Designing a nanobody against a Chryseobacterium DUF4878 protein

The surface our nanobody covers is mostly helical, mixing tyrosines and aliphatic side chains with acidic residues. It belongs to a DUF4878 domain-containing protein from an unclassified Chryseobacterium.

Target sequence: MSCQKKENNSNNEPLIAVIKLNSAEEIKNFKEALNYLDVDKVYSKYSKPLGITPEEYWKELVNTSYQFSRDKKFTNVFKYYDYNIITEKKDENECLINFIPYKNGLKSVTYTLNFKDGKWKIINIDYMP

Starting nanobody: QVKLQQSGGGLVQPGGSLRLSCAASESFFGLTKSGWYRQAPGNQRELVATINILDKTTYADSVKGRFTISRDNAKNTVYLQMNNLEPGDTAVYYCNLISVSLILTLDEYWGQGTQVTVSS

A model of the two together, with the target as the first chain:
């Protein structure tokens, strides 16, 4: 069982996947990021109304977020690392990681991870304003 | 609250041209798709043209080669250039904007409508 009850356990494999996804996105290493992200599951509901693929949407979002974060309030978890982290095991193959900021902005950012093919991958990201 | 303000409609003779404008009241921090729809009396609203953030466009078959959708991001405005107008183009034209914010909030906005009338 790789998802743990303690919110600050940095050895948690699902938490490591979130960290690595965000680090890869920050340097626009999309190939590396795909090891930790199911891009179709996370972004298809947003890309379809816009008439672009989930991967096109994701890459544009990352590019826009990076530029936006220099000038505006972007909510990438690791740009505002002052968070309380709460993990919740849903079942053997599903884990939620909730990042709760101590300061202004979002109430939370929740990552849903699924274990498949020997890996934990992000399959959903929920922002709570 | 975002508002879409339309302008540029009116009465025109067959073969004439009009340019419709659709200005958003504020900038969007996210990804968007804009479009134009039209509705003639007694008909359902139909898609005319779309443009997405990658500048990919689509057109209804009935307007291909005559209408051009474009945008000016600096002015938060989407345009529909309508050339070689026909009586069948007579309708109320509505602009539409779909946006997804940086926090993944999906919103849809509609303009107030602009009458285009093509008559001899």
């Amino acid at each position: 069982m790789s998802c743990q009850k303690k919110e600050n356990n940095s050895n948690n494999e699902p938490l490591i996947a979130v960290i690595k996804l965000n680090s890869a996105e920050e340097i626009k290493n999309f190939k590396e990021a795909l090891n930790y992200l199911d891009v179709d599951k996370v972004y298809s509901k947003y890309s379809k109304p816009l008439g672009i693929t989930p991967e096109e949407y994701w890459k544009e979002l990352v590019n826009t977020s990076y530029q936006f974060s220099r000038d505006k309030k972007f909510t990438n978890v690791f740009k505002y690392y002052d968070y309380n982290i709460i993990t919740e095991k849903k079942d053997e193959n599903e884990c939620l990681i909730n990042f709760i900021p101590y300061k202004n902005g979002l109430k939370s950012v929740t990552y849903t991870l699924n274990f498949k093919d020997g890996k934990w991958k992000i399959i959903n990201i929920d922002y709570m304003p | 609250q975002v508002k879409l303000q339309q302008s540029g409609g009116g009465l025109v003779q067959p073969g004439g041209s009009l340019r419709l404008s659709c200005a958003a009241s504020e900038s969007f921090f996210g990804l968007t798709k804009s479009g134009w729809y039209r509705q003639a009396p007694g008909n359902q609203r139909e898609l005319v043209a779309t443009i997405n953030i990658l500048d990919k466009t689509t057109y209804a078959d009935s307007v291909k080669g005559r209408f051009t959708i474009s945008r000016d991001n600096a002015k938060n405005t989407v345009y529909l250039q309508m050339n070689n107008l026909e009586p069948g183009d007579t309708a109320v034209y509505y602009c539409n904007l779909i946006s997804v914010s940086l926090i993944l909030t999906l919103d849809e906005y509609w303009g107030q409508g602009t009458q285009v009338t093509v008559s001899s």

Nothing here is measured: a model predicts every structure and every effect on binding. Numbering runs sequentially along each chain, without an antibody scheme. Replacements are always in the binder, and the residues they touch are the target's. Each round is compared with the baseline, the best design so far.

Problem. In CDR1, F29 rests on target F68; in CDR2, L54 meets target I52, E56 and E60. Is this binder improved by F29→K with L54→P?

Solution. It appears not; predicted binding worsens, and the baseline stays. No reliable bound arrangement emerges. Lysine may suit an aromatic neighbour poorly, or proline may distort CDR2.

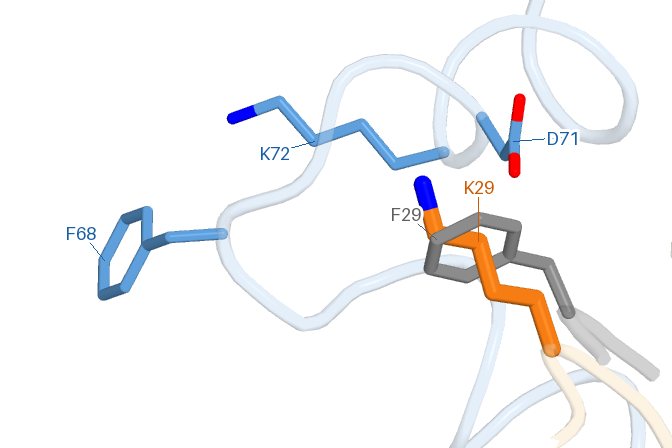
F29→K near target F68, D71 and K72, with the old side chain gray, the new one orange and target residues blue. The close-ups each come from a single predicted structure, whose polar contacts are dashed; the text goes by what most predictions agree on, which may be fewer bonds.

Problem. K33 in CDR1 hydrogen-bonds to the backbone of target P49 and touches L50. L104 in CDR3 sits among target Y43, Y46, Y57 and Y127. Weaker or stronger: the binder with K33→N and L104→D?

Solution. Neither, by prediction, so the baseline stands. The binder shifts: N33 touches target L50 and bonds to its backbone, while D104 finds no lasting partner. New contacts, including a hydrogen bond from the binder's L102 backbone to target Y46, may offset the losses.

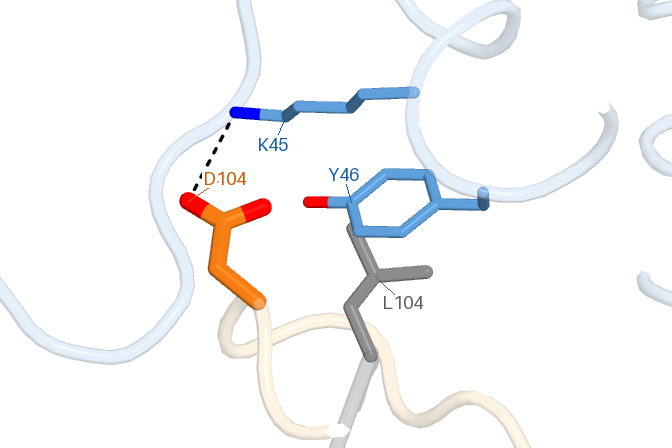
L104→D near target K45 and Y46, with the old binder laid onto the new pose.

Problem. Return to F29, lying against target F68. After F29→L, does the binder hold the target more or less avidly?

Solution. More avidly, the model suggests, and this becomes the baseline. L29 still touches F68, so the contacts alone do not explain the gain.

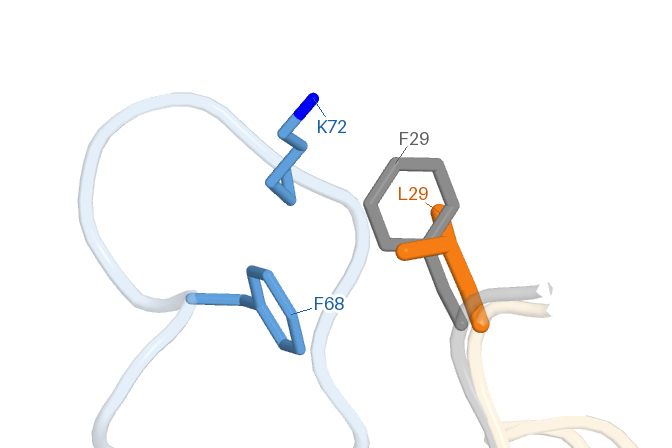
F29→L beside target F68 and K72.

Problem. L54 touches target I52, E56 and E60, and V100 in CDR3 nestles against target Y46, L50 and Y57. Briefly: what do L54→I and V100→I do to binding?

Solution. They impair it greatly in the prediction, and both are dropped. The binder cannot be placed with confidence. Even conservative changes of shape may spoil a close fit, though either could be responsible.

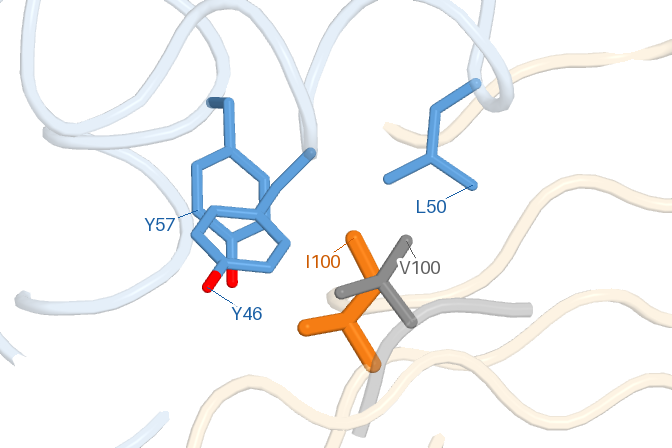
V100→I among target Y46, L50 and Y57.

Problem. In the baseline, I103 of CDR3 lies against target Y127 and P129. What is I103→E likely to do to binding?

Solution. Likely enhance it, the model says, so E103 joins the baseline. Glutamate keeps the Y127 contact and forms a salt bridge with target K107, while binder L104 reaches target I125. The charge pairing plausibly supplies the gain.

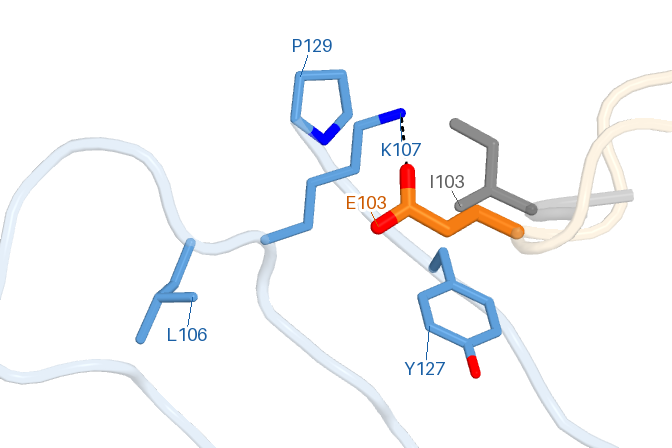
I103→E with target L106, K107, Y127 and P129.

Problem. V100 contacts target Y46, L50 and Y57; L104 contacts the target's tyrosine cluster and I125. What is your best estimate: do V100→D and L104→I strengthen, weaken or preserve binding?

Solution. They weaken it sharply, by the computed estimate, and neither is kept. No dependable complex is found. Burying aspartate's charge among hydrophobic neighbours is a likely cost, but its effect is not isolated.

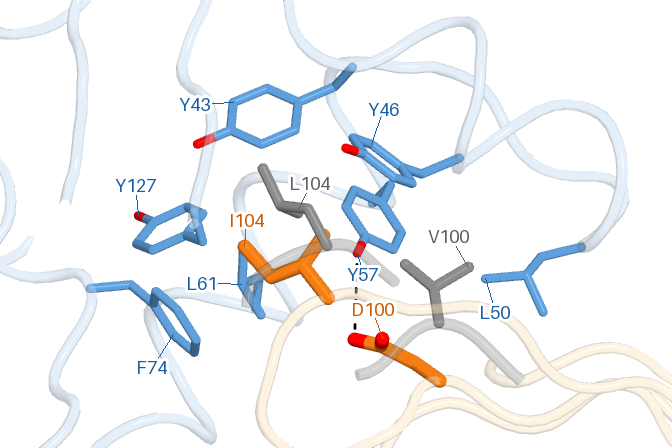
V100→D and L104→I amid target Y43, Y46, L50, Y57 and Y127.

Problem. I53 in CDR2 meets target I52 and E60, and the binder's L106 in CDR3 leans on target P49. Is this binder improved by I53→V with L106→I?

Solution. It appears so; predicted binding improves, and both enter the baseline. V53 only grazes target I52, while I106 now rests on target Y46. That aromatic face may be a better partner, though we cannot credit either replacement alone.

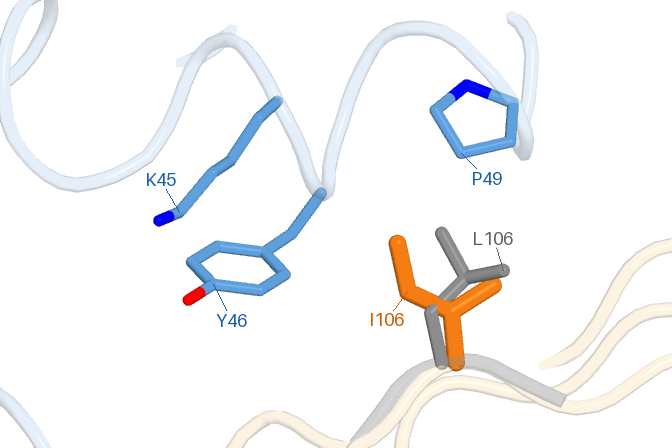
L106→I near target K45, Y46 and P49.

Problem. V100 still sits against target Y46, L50 and Y57. Weaker or stronger: the binder with V100→K alone?

Solution. Much weaker, as modelled, so valine stays. No convincing bound position emerges. A long, charged side chain probably fits poorly into this compact hydrophobic space.

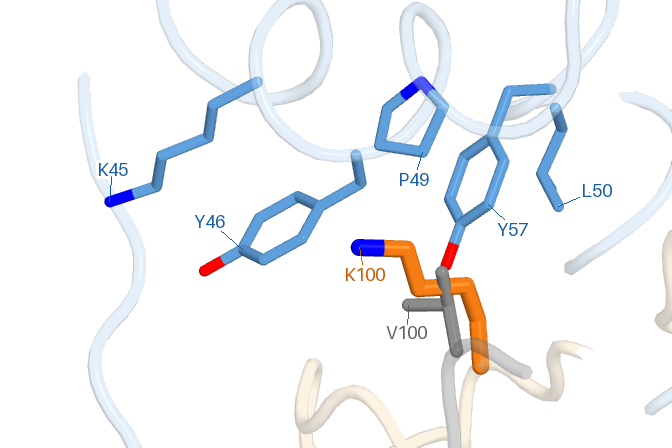
V100→K with target Y46, P49, L50 and Y57.

Problem. L31 in CDR1 touches target Y57, E60, L61 and T64; S99 in CDR3 has no consistent partner. After L31→I and S99→H, does the binder bind more or less avidly?

Solution. More avidly, it seems from the prediction, and both are carried forward. I31 trades T64 for target L50, and binder N52 and V53 settle against target I52. H99 also lacks a regular partner. Better packing may explain the gain, although histidine could contribute through loop shape.

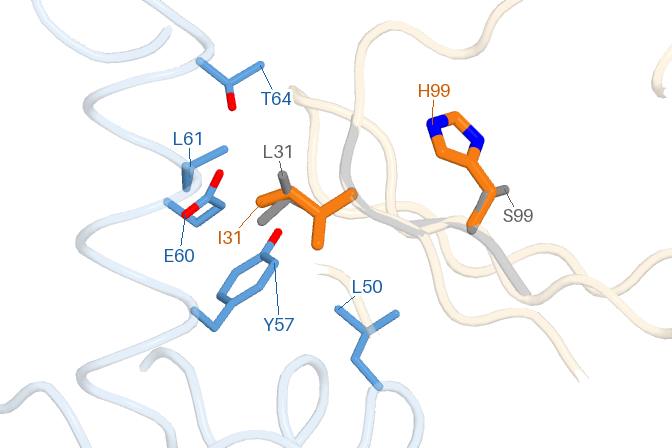
L31→I and S99→H with target L50, Y57, E60, L61 and T64.

Problem. E103 pairs with target K107 and touches Y127, while I106 rests on target Y46. Briefly: E103→F plus I106→P, and binding?

Solution. Predicted binding is badly impaired, and the baseline holds. The binder shifts, F103 meets target L106, Y127 and P129, and P106 only brushes target P49. The lost salt bridge and proline's backbone constraint may both matter.

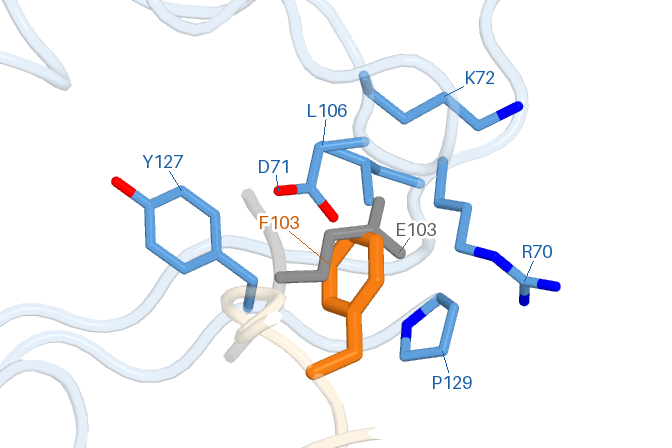
E103→F near target L106, Y127 and P129, with the old binder superimposed on the new pose.

Problem. K33 bonds to the backbone of target P49 and lies along L50. What is K33→Y likely to do to binding?

Solution. Likely diminish it greatly, according to the model, so lysine remains. Y33 keeps the L50 contact but loses the hydrogen bond. Since the earlier asparagine also bonds to target backbone, that bond may matter more than the charge.

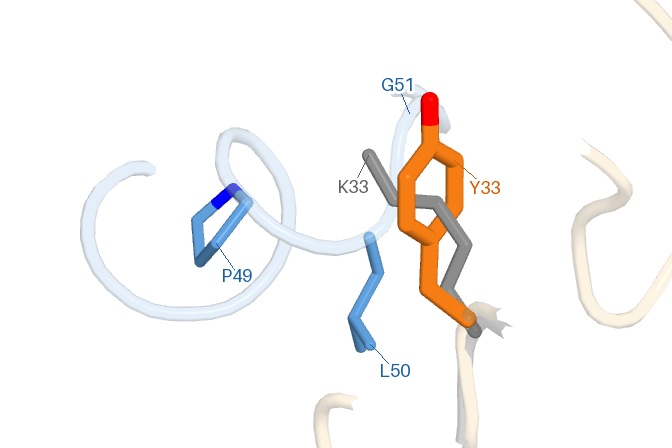
K33→Y beside target P49, L50 and G51.

Problem. L54 touches target I52 and E56, and L102 in CDR3 touches target T64. Would you estimate that L54→T with L102→R strengthens, weakens or preserves binding?

Solution. Weakens, by this prediction, and the baseline is unchanged. T54 scarcely reaches I52, and R102 lies against target L61. Giving up hydrophobic packing at either position could account for it.

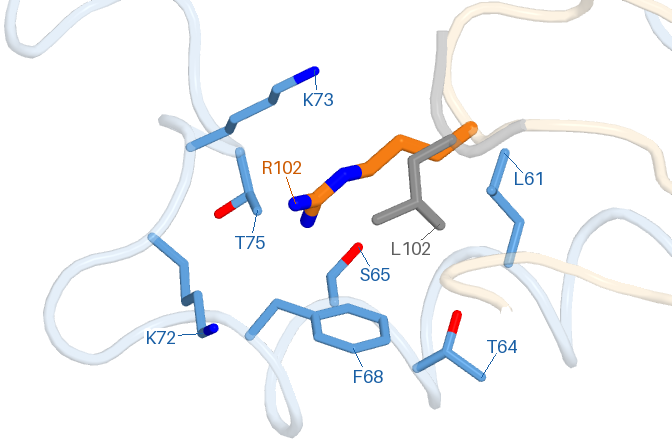
L102→R near target L61, T64, S65 and F68.

Problem. Consider V100 again, between target Y46, L50 and Y57. Is this binder improved by V100→Y?

Solution. It appears not; predicted binding worsens greatly, and we keep valine. Y100 touches L50 and Y57 but loses Y46, and binder N52 switches its hydrogen bond from the backbone of target G51 to that of L50. The ring seems too bulky, disturbing neighbouring contacts.

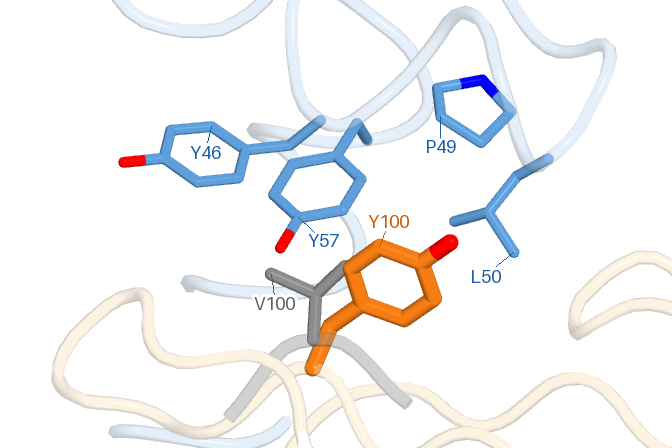
V100→Y among target Y46, P49, L50 and Y57.

Problem. I31 contacts target L50, Y57, E60 and L61; E103 contacts target K107 and Y127. Weaker or stronger: the binder with I31→G and E103→M?

Solution. Far weaker, as computed, so neither is retained. G31 only skims L50 and Y57, while M103 meets target L106 and Y127 without a salt bridge. Lost packing and lost charge pairing may each contribute.

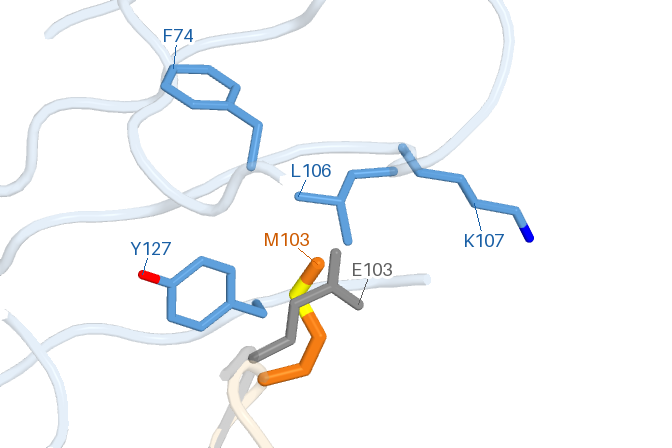
E103→M with target F74, L106, K107 and Y127.

Problem. E103 bridges to target K107 beside Y127, and L104 lies among the target's tyrosines and I125. After E103→Y and L104→W, does the binder bind more or less avidly?

Solution. Much less avidly, the model indicates, and the baseline stands. Y103 touches target N76 and Y127. W104 exchanges target Y57 for L61 and hydrogen-bonds to Y127. These contacts apparently fail to repay the missing salt bridge or possible crowding by tryptophan.

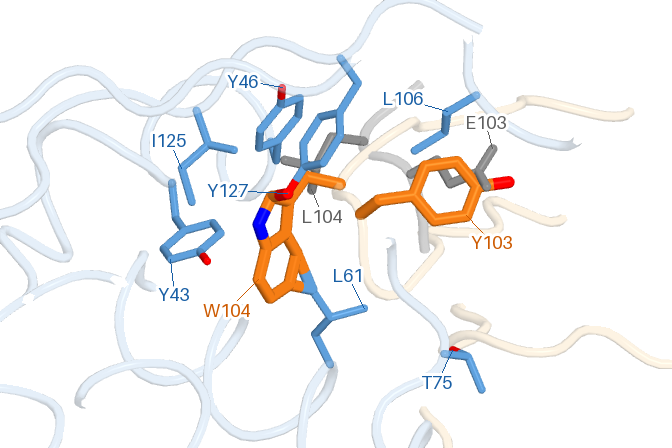
E103→Y and L104→W with target Y43, Y46, L61, I125 and Y127.

The best design overall carries F29→L, L31→I, I53→V, S99→H, I103→E and L106→I, and is predicted to bind far better than the start.

Its sequence: QVKLQQSGGGLVQPGGSLRLSCAASESFLGITKSGWYRQAPGNQRELVATINVLDKTTYADSVKGRFTISRDNAKNTVYLQMNNLEPGDTAVYYCNLIHVSLELTIDEYWGQGTQVTVSS

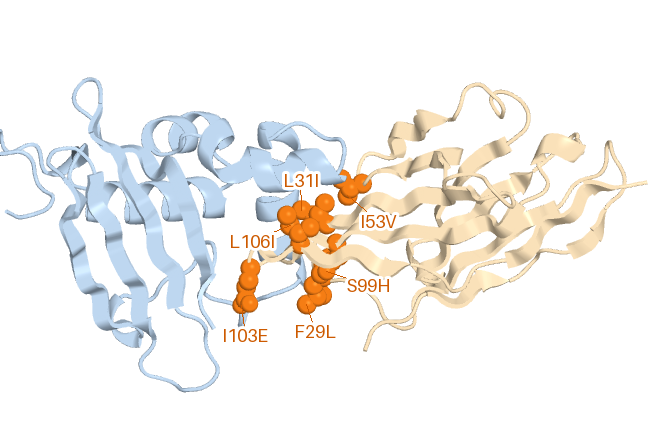
The whole final complex, with the target pale blue, the binder pale orange and side chains that differ from the start as orange spheres.

What, then, does this target want? The predictions favor aliphatic side chains against its helical face: binder V100 against target Y46, L50 and Y57, and binder I31 against target L50, Y57 and L61. Leucine is preferred to phenylalanine at binder position 29. Binder L54, L102, L104 and I106 extend the packing, although their replacements all come in pairs, and loss of L104 is tolerated in one shifted arrangement.

Around this packing, the predictions favor two polar anchors: glutamate at binder position 103 facing target K107, and a side chain at 33 that hydrogen-bonds to target backbone near P49. They disfavor charge or extra bulk at 100, tyrosine at 33 and, less certainly, proline at 54 or 106, glycine at 31 and any replacement that surrenders the salt bridge.